Engineer: The target is a HicA-related toxin-antitoxin protein from Hyphomicrobiales.

Target sequence: MPLPGEDAGAPVPMSSKRLEKMRTNPRNDWTIEDIVKVCRDLGMNCHRPSSGSHYTVSSGFLVGALTVPYKRPIKPVYIRQLVSLADAHVRASSGGAGE

Starting nanobody, numbered sequentially along the chain: QVQLVESGGGSVQAGGSLRLSCAASGNTSSISSAGWFRQAPGKEREGVAALVKLLGTTYYADSVKGRFTVSLDNAKNTVYLQMNSLKPEDTALYYCAAGRRFSADILEYEWLFDYWGQGTQVTVSA

Structure prediction before any mutation:
Amino acid sequence: MPLPGEDAGAPVPMSSKRLEKMRTNPRNDWTIEDIVKVCRDLGMNCHRPSSGSHYTVSSGFLVGALTVPYKRPIKPVYIRQLVSLADAHVRASSGGAGE
Amino acid sequence: QVQLVESGGGSVQAGGSLRLSCAASGNTSSISSAGWFRQAPGKEREGVAALVKLLGTTYYADSVKGRFTVSLDNAKNTVYLQMNSLKPEDTALYYCAAGRRFSADILEYEWLFDYWGQGTQVTVSA
């Protein structure tokens, strides 16, 4: 499989199959590692403070940060918040709503 | 640096209504969440209602659901708490709070809020 030359010409590789599964089934056994993977796929920030039981999820394009407890499984309400934040991130990173 | 100023408190009979206002000033561009907390005499301070600006979501304590509504006027940098069907149990000092972080447990986590007002008294008589 050829490398696409660092995706030259592709405007935004902003997709995540895991995010779509979270959207359709937020009550699944999701973990913080799943959230980290979604953040990596979408170019979002995901950070664990040195002292605390919560991760912080944010976007360089948005104001605000979601705080998510470390404890497994992640409650569905947090999964829905992540999906909403990720959707806002994708919209903001593409420079316009018409995407 | 953000300053929060509450207003709208007062005394009302049970079944009545009040609307609290919280005007924010200073460097408010980093604020993503706002909420209301209350402390009755002899009790711990508790979350009442909150909103997350980015997501347009609101949160309510079970004791106030259906009676209280939190809202935001972005143009005025003002957060409101509409309190209807007031009960004597709603008597408390009400604090406005604002912060840069949010959570589904936003009413449980006072540490999410970086700025706090001095509070406004609400007294509901039987």

All structures and binding changes here are computed predictions rather than measurements.

The first step is Leu54 to Val in the binder's CDR2, where leucine rests against target Leu62. Is this variant predicted to bind more strongly?

Analyst: Yes, it is predicted to bind more strongly and becomes the running best. Val54 keeps that contact and reaches target Leu85, as do binder Leu55 and Phe102, while binder Tyr109 eases off target His54. The shorter side chain may let its neighbours settle against this hydrophobic patch.

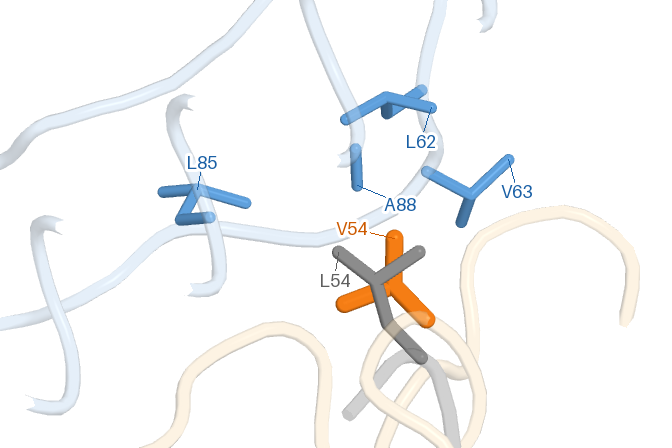
Leu54 to Val, with the old side chain gray, the new one orange, and target Leu62, Val63, Leu85 and Ala88 blue. Dashes in these pictures mark polar contacts in a single prediction; the discussion ignores those that don't recur across predictions.

Engineer: Binder Arg101 in CDR3 only grazes target Ala65 and Thr67. If we introduce Arg101 to Pro, should we expect improvement?

Analyst: No, expect a decline, so arginine stays. Proline grazes the same residues, and binder Arg100 gains contact with target Gly64. Both flanking residues form backbone hydrogen bonds to a target strand, and proline may strain that pairing.

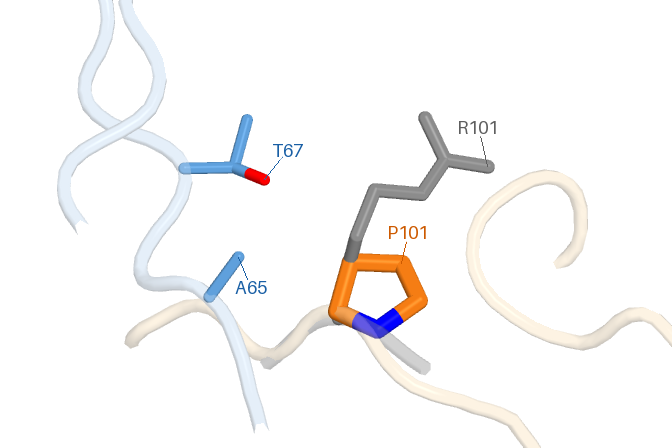
Arg101 to Pro beside target Ala65 and Thr67.

Engineer: What affinity change is expected from Ser30 to Thr in CDR1, where serine just brushes target Val63?

Analyst: None to speak of is predicted, and the running best stands. Threonine remains at the fringe, probably too peripheral for its extra methyl to matter. Binder Val54 loses contact with target Leu85 at no apparent cost.

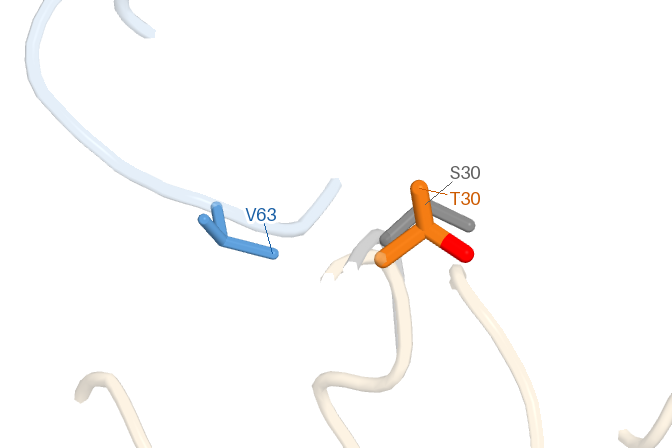
Ser30 to Thr near target Val63.

Engineer: This step pairs Leu55 to Ile in CDR2 with Leu112 to Ile in CDR3. Leu55 lies against target Ser84 and Leu85, while Leu112 skims target Thr67. Would skipping the pair mean missing a better binder?

Analyst: No, predicted binding is about the same, so both leucines stay. Ile55 keeps the same partners, Ile112 has no steady contact, and binder Ser32 gains a hydrogen bond to the backbone of target Val63. A similar aliphatic side chain seems acceptable at 55.

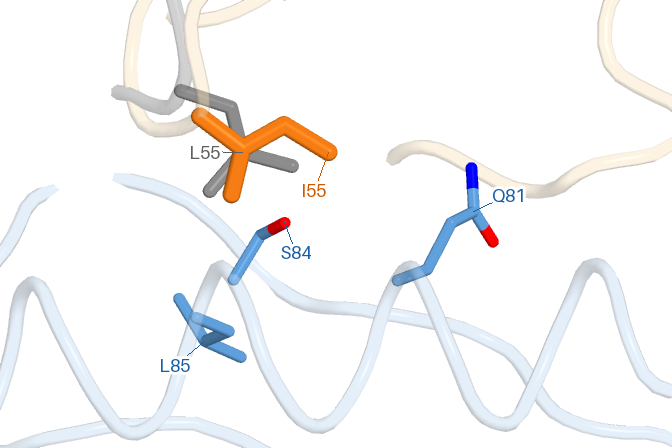
Leu55 to Ile with target Gln81, Ser84 and Leu85.

Engineer: In CDR1, Ser32 sits against target Val63. Is Ser32 to Ala predicted to strengthen binding?

Analyst: No, it appears comparable and is not kept. Alanine still meets Val63, suggesting that the hydroxyl is dispensable. Binder Val54 again slips off target Leu85, so that contact alone is unlikely to explain valine's benefit.

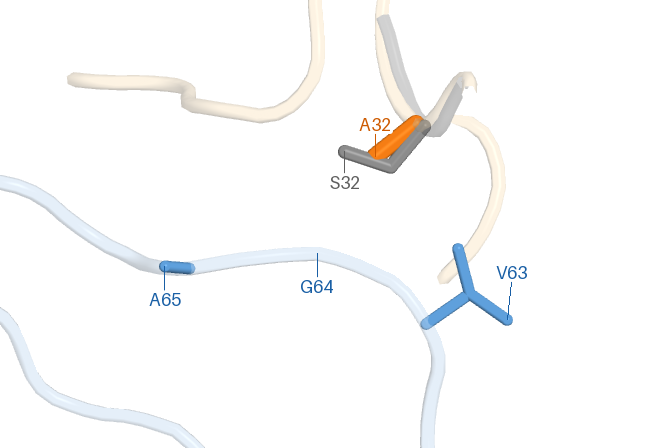
Ser32 to Ala beside target Val63, Gly64 and Ala65.

Engineer: In CDR3, Asp105 forms a salt bridge with target Lys75 and both touches and hydrogen-bonds to Tyr78. Binder Tyr109 lightly contacts target His54, Pro69 and Tyr78. Should Asp105 to Glu with Tyr109 to Glu improve the binder?

Analyst: Yes, improvement is expected, and both enter the running best. Glu105 keeps aspartate's interactions and also lies against Lys75, while Glu109 hydrogen-bonds to Tyr78. Target Thr67 gains packing from binder Arg101 and another hydrogen bond from the Phe102 backbone, though binder Val54 leaves target Leu85. Acidic groups plausibly suit this lysine and tyrosine patch, but this step cannot separate the two substitutions.

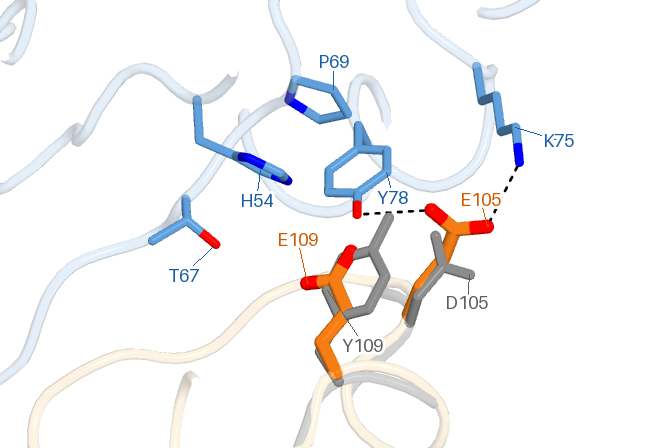
Asp105 to Glu and Tyr109 to Glu with target His54, Thr67, Pro69, Lys75 and Tyr78.

Engineer: Binder Arg101 now rests on target Thr67. What is the expected affinity change for Arg101 to Lys?

Analyst: Essentially none is predicted, so arginine remains. Lysine also rests on Thr67, presumably because its long side chain does the same job. The hydrogen bond from binder Glu109 to target Tyr78 disappears without an evident penalty.

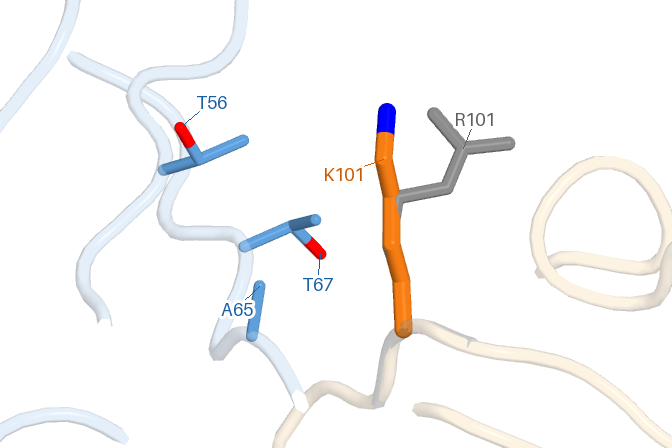
Arg101 to Lys near target Thr56, Ala65 and Thr67.

Engineer: Binder Leu55 covers Ser84 and Leu85 on the target helix. Would leaving out Leu55 to Ser cost us a better binder?

Analyst: No, leave it out; predicted binding falls sharply. Serine touches Ser84 and hydrogen-bonds to target Gln81 but loses Leu85. Backbone hydrogen bonds also vanish from binder Arg100 to target Ala65, and from binder Ser103 and Ala104 to Gln81. Leucine's hydrophobic bulk may help seat CDR3 as well as CDR2.

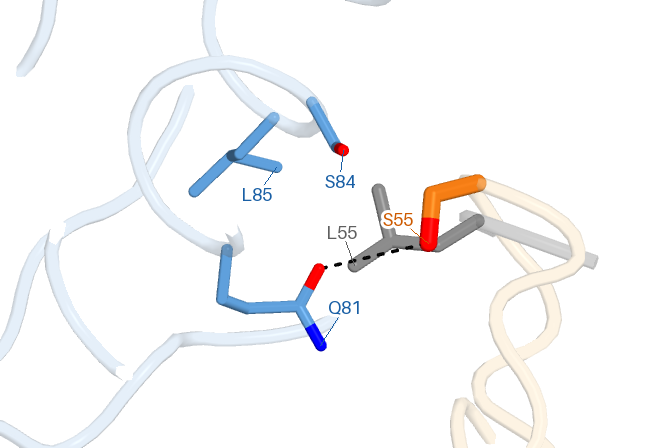
Leu55 to Ser facing target Gln81, Ser84 and Leu85.

Engineer: In CDR3, Phe102 contacts target Gly64, Ala65, Leu66, Gln81 and Leu85, and pairs its backbone with Ala65 and Thr67. Binder Ser103 touches target Tyr78 and makes a backbone hydrogen bond to Gln81. Is Phe102 to Asn with Ser103 to Leu predicted to bind more strongly?

Analyst: No, it is predicted to bind far more weakly and is discarded. No reliable binding arrangement emerges, so there are no new contacts to interpret. Losing the broadly packed ring is a plausible cause, though Leu103 could contribute.

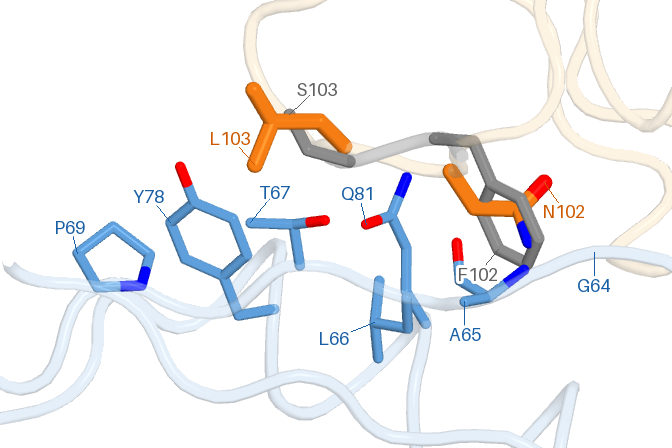
Phe102 to Asn and Ser103 to Leu with target Gly64 through Thr67, Pro69, Tyr78 and Gln81.

Engineer: Ala104 in CDR3 nestles against target Val77, Tyr78 and Gln81, with a backbone hydrogen bond to Gln81. Should we expect Ala104 to Pro to help?

Analyst: Yes, expect an improvement, and proline joins the running best. It touches the same three residues, although binder positions 103 and 104 lose their backbone hydrogen bonds to Gln81, and binder Glu105 loses its packing against target Lys75 while keeping the salt bridge. The ring may hold the loop in a suitable shape and offer the helix more nonpolar surface.

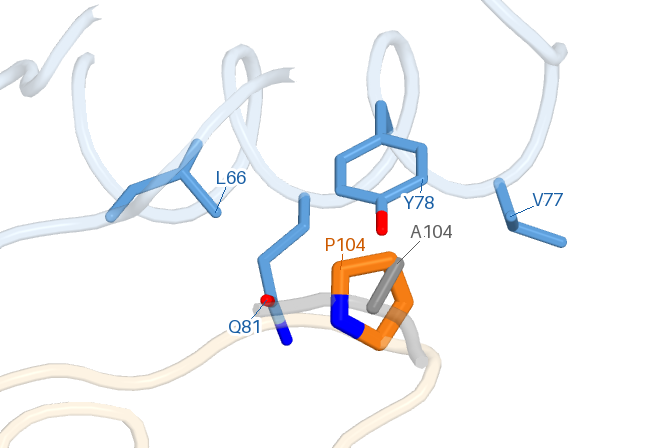
Ala104 to Pro among target Leu66, Val77, Tyr78 and Gln81.

Engineer: Binder Phe102 spans the target's strand and helix, and binder Leu112 now leans on target Thr67. What affinity change is expected for Phe102 to Leu with Leu112 to Met?

Analyst: A large predicted decrease, so neither is kept. Met112 still meets Thr67, while Leu102 holds the strand but loses target Gln81 and Leu85. Binder Ser103 trades packing against target Tyr78 for hydrogen bonds to Tyr78 and Gln81. The shorter reach at 102 is the likelier cause, though it is not isolated.

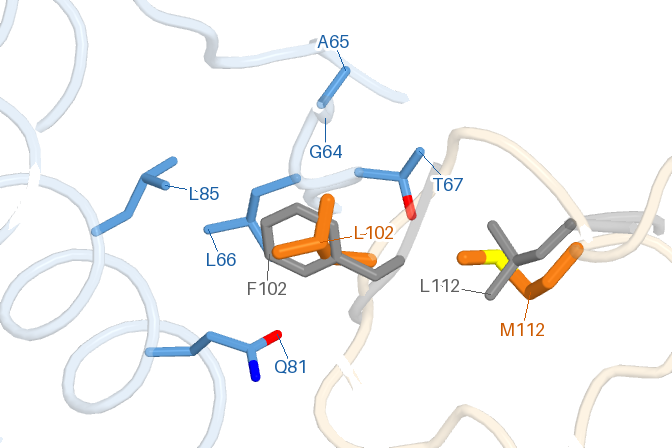
Phe102 to Leu and Leu112 to Met with target Gly64 through Thr67, Gln81 and Leu85.

Engineer: Binder Leu55 now contacts target Gln81, Ser84 and Leu85, and binder Pro104 contacts target Val77, Tyr78 and Gln81. Would omitting Leu55 to His with Pro104 to Gln mean missing a better binder?

Analyst: No, predicted binding is far weaker, and the running best stands. The binder cannot be placed with confidence. Both substitutions bring polar groups to sites of nonpolar packing, which may be the trouble, but their shares are unknown.

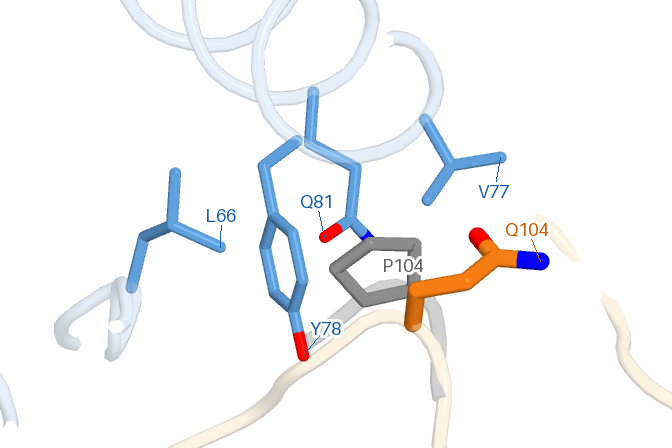
Pro104 to Gln with target Leu66, Val77, Tyr78 and Gln81.

Engineer: Is Leu55 to Lys alone, replacing the leucine against target Gln81, Ser84 and Leu85, predicted to bind more strongly?

Analyst: No, modelled binding is much weaker, so leucine stays. Lysine merely brushes Ser84, and binder Ser103 comes away from target Tyr78. A charged side chain seems poorly suited to covering the hydrophobic Leu85.

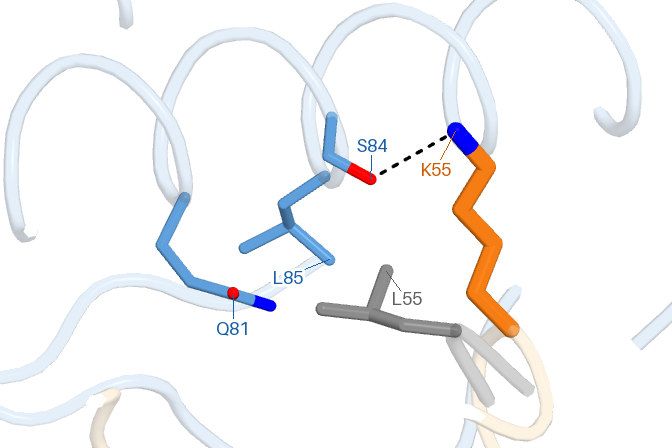
Leu55 to Lys beside target Gln81, Ser84 and Leu85.

Engineer: Tyr59 in CDR2 hydrogen-bonds to target Gln81. If we introduce Tyr59 to Leu, should the binder improve?

Analyst: No, expect no meaningful change, and tyrosine is retained. Leucine makes no lasting target contact, which suggests that the hydrogen bond contributes little.

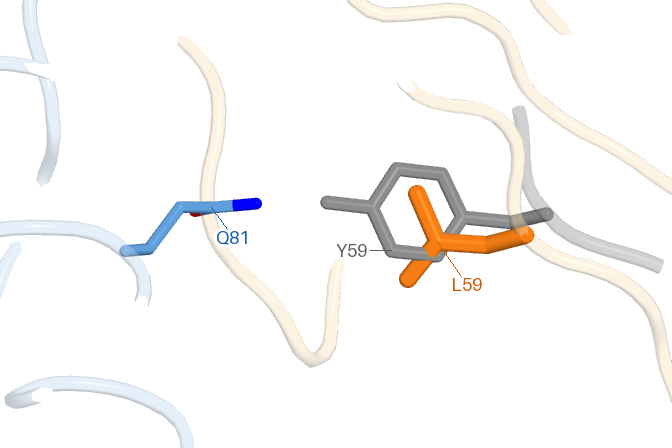
Tyr59 to Leu near target Gln81.

Engineer: Val52 in CDR2 has no consistent contact with the target. How is Val52 to Ile expected to change affinity?

Analyst: Predicted affinity stays about level, so valine remains. Isoleucine just reaches target Gln81, probably too lightly to matter.

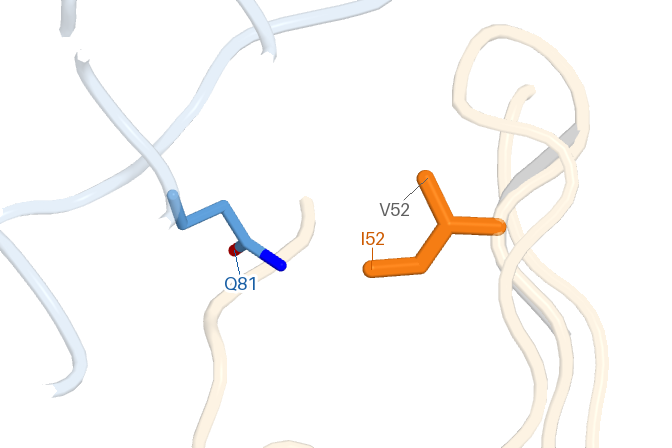
Val52 to Ile near target Gln81.

Engineer: Binder Ser30 still only skims target Val63. Would passing over Ser30 to Val mean missing a better binder?

Analyst: No, it is predicted to bind about the same and is not adopted. Like threonine, valine only grazes Val63, so a little more nonpolar surface here seems to go unused.

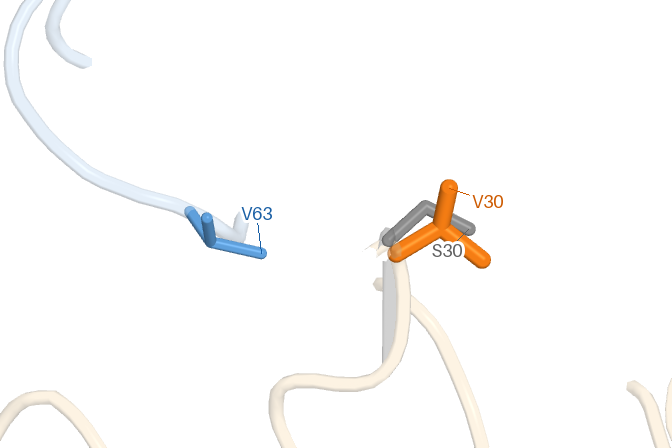
Ser30 to Val beside target Val63.

Engineer: Binder Leu55 and Phe102 share target Gln81 and Leu85, with Leu55 also on Ser84 and Phe102 along the strand. Is Leu55 to Phe with Phe102 to Trp predicted to bind more strongly?

Analyst: No, the prediction is weaker binding, so neither is kept. Phe55 retains Ser84 and Leu85 but loses Gln81. Trp102 keeps the strand and Leu85, exchanging its packing against Gln81 for a hydrogen bond, and binder Glu109 loses its bond to target Tyr78. Two enlarged side chains may crowd one patch, though either alone could be responsible.

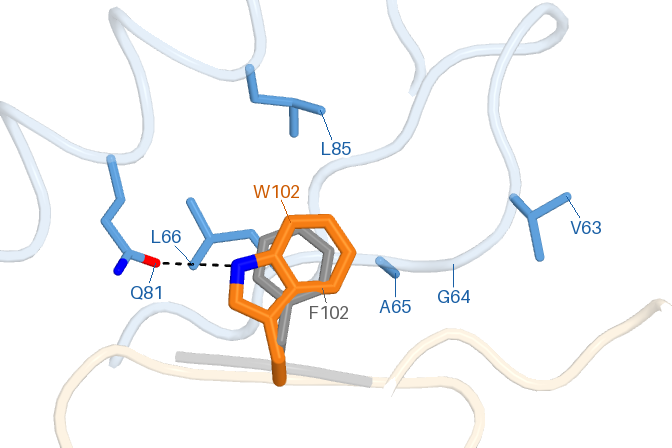
Phe102 to Trp with target Val63 through Leu66, Gln81 and Leu85.

Engineer: Binder Glu105 has a salt bridge to target Lys75, plus packing and a hydrogen bond with Tyr78. Should we expect improvement from Glu105 to Asp?

Analyst: No, expect no real change, so glutamate stays. Aspartate makes all the same interactions. This suggests that the earlier paired gain owes more to Tyr109 to Glu, although the loop now also carries Pro104.

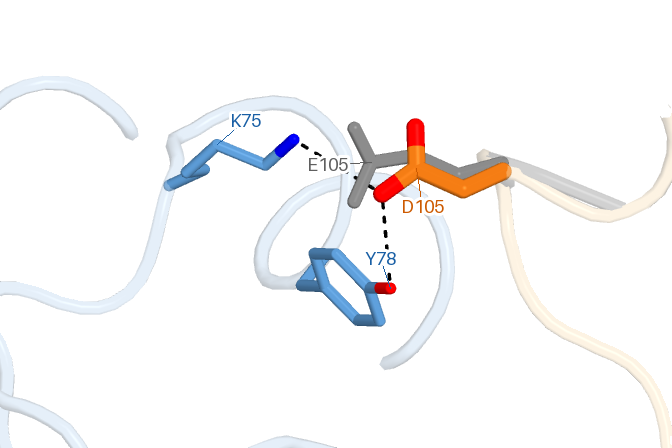
Glu105 to Asp with target Lys75 and Tyr78.

Engineer: Which design is best overall?

Analyst: The one carrying Leu54 to Val, Ala104 to Pro, Asp105 to Glu and Tyr109 to Glu. It is predicted to bind far better than the start, with a confidently modelled interface.

Final sequence: QVQLVESGGGSVQAGGSLRLSCAASGNTSSISSAGWFRQAPGKEREGVAALVKVLGTTYYADSVKGRFTVSLDNAKNTVYLQMNSLKPEDTALYYCAAGRRFSPEILEEEWLFDYWGQGTQVTVSA

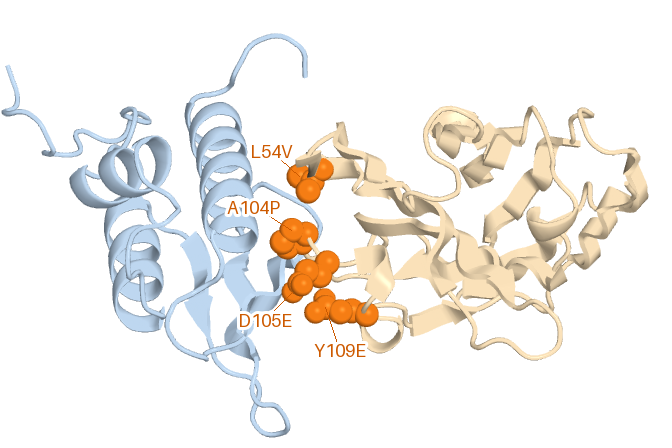
The final complex, with the target pale blue, the binder pale orange, and side chains that differ from the start as orange spheres.

Engineer: What does this target want from a binder?

Analyst: The predictions favor a CDR3 backbone paired with target Ala65 and Thr67, with binder Phe102 reaching from that strand to the helix. They favor an aliphatic side chain at binder position 55 over target Leu85, the compact Val54 against target Leu62, and Pro104 against target Val77, Tyr78 and Gln81. Near target Lys75 and Tyr78, they favor glutamate at binder position 109 and accept either acid at 105. The substitutions tried at binder positions 30, 32, 52 and 59 make little difference.

They argue against serine or lysine at binder position 55 and proline at 101. Every variant replacing Phe102 also fares worse, though each carries a second substitution. Overall, the predictions favor preserving snug nonpolar packing over trading it for new hydrogen bonds.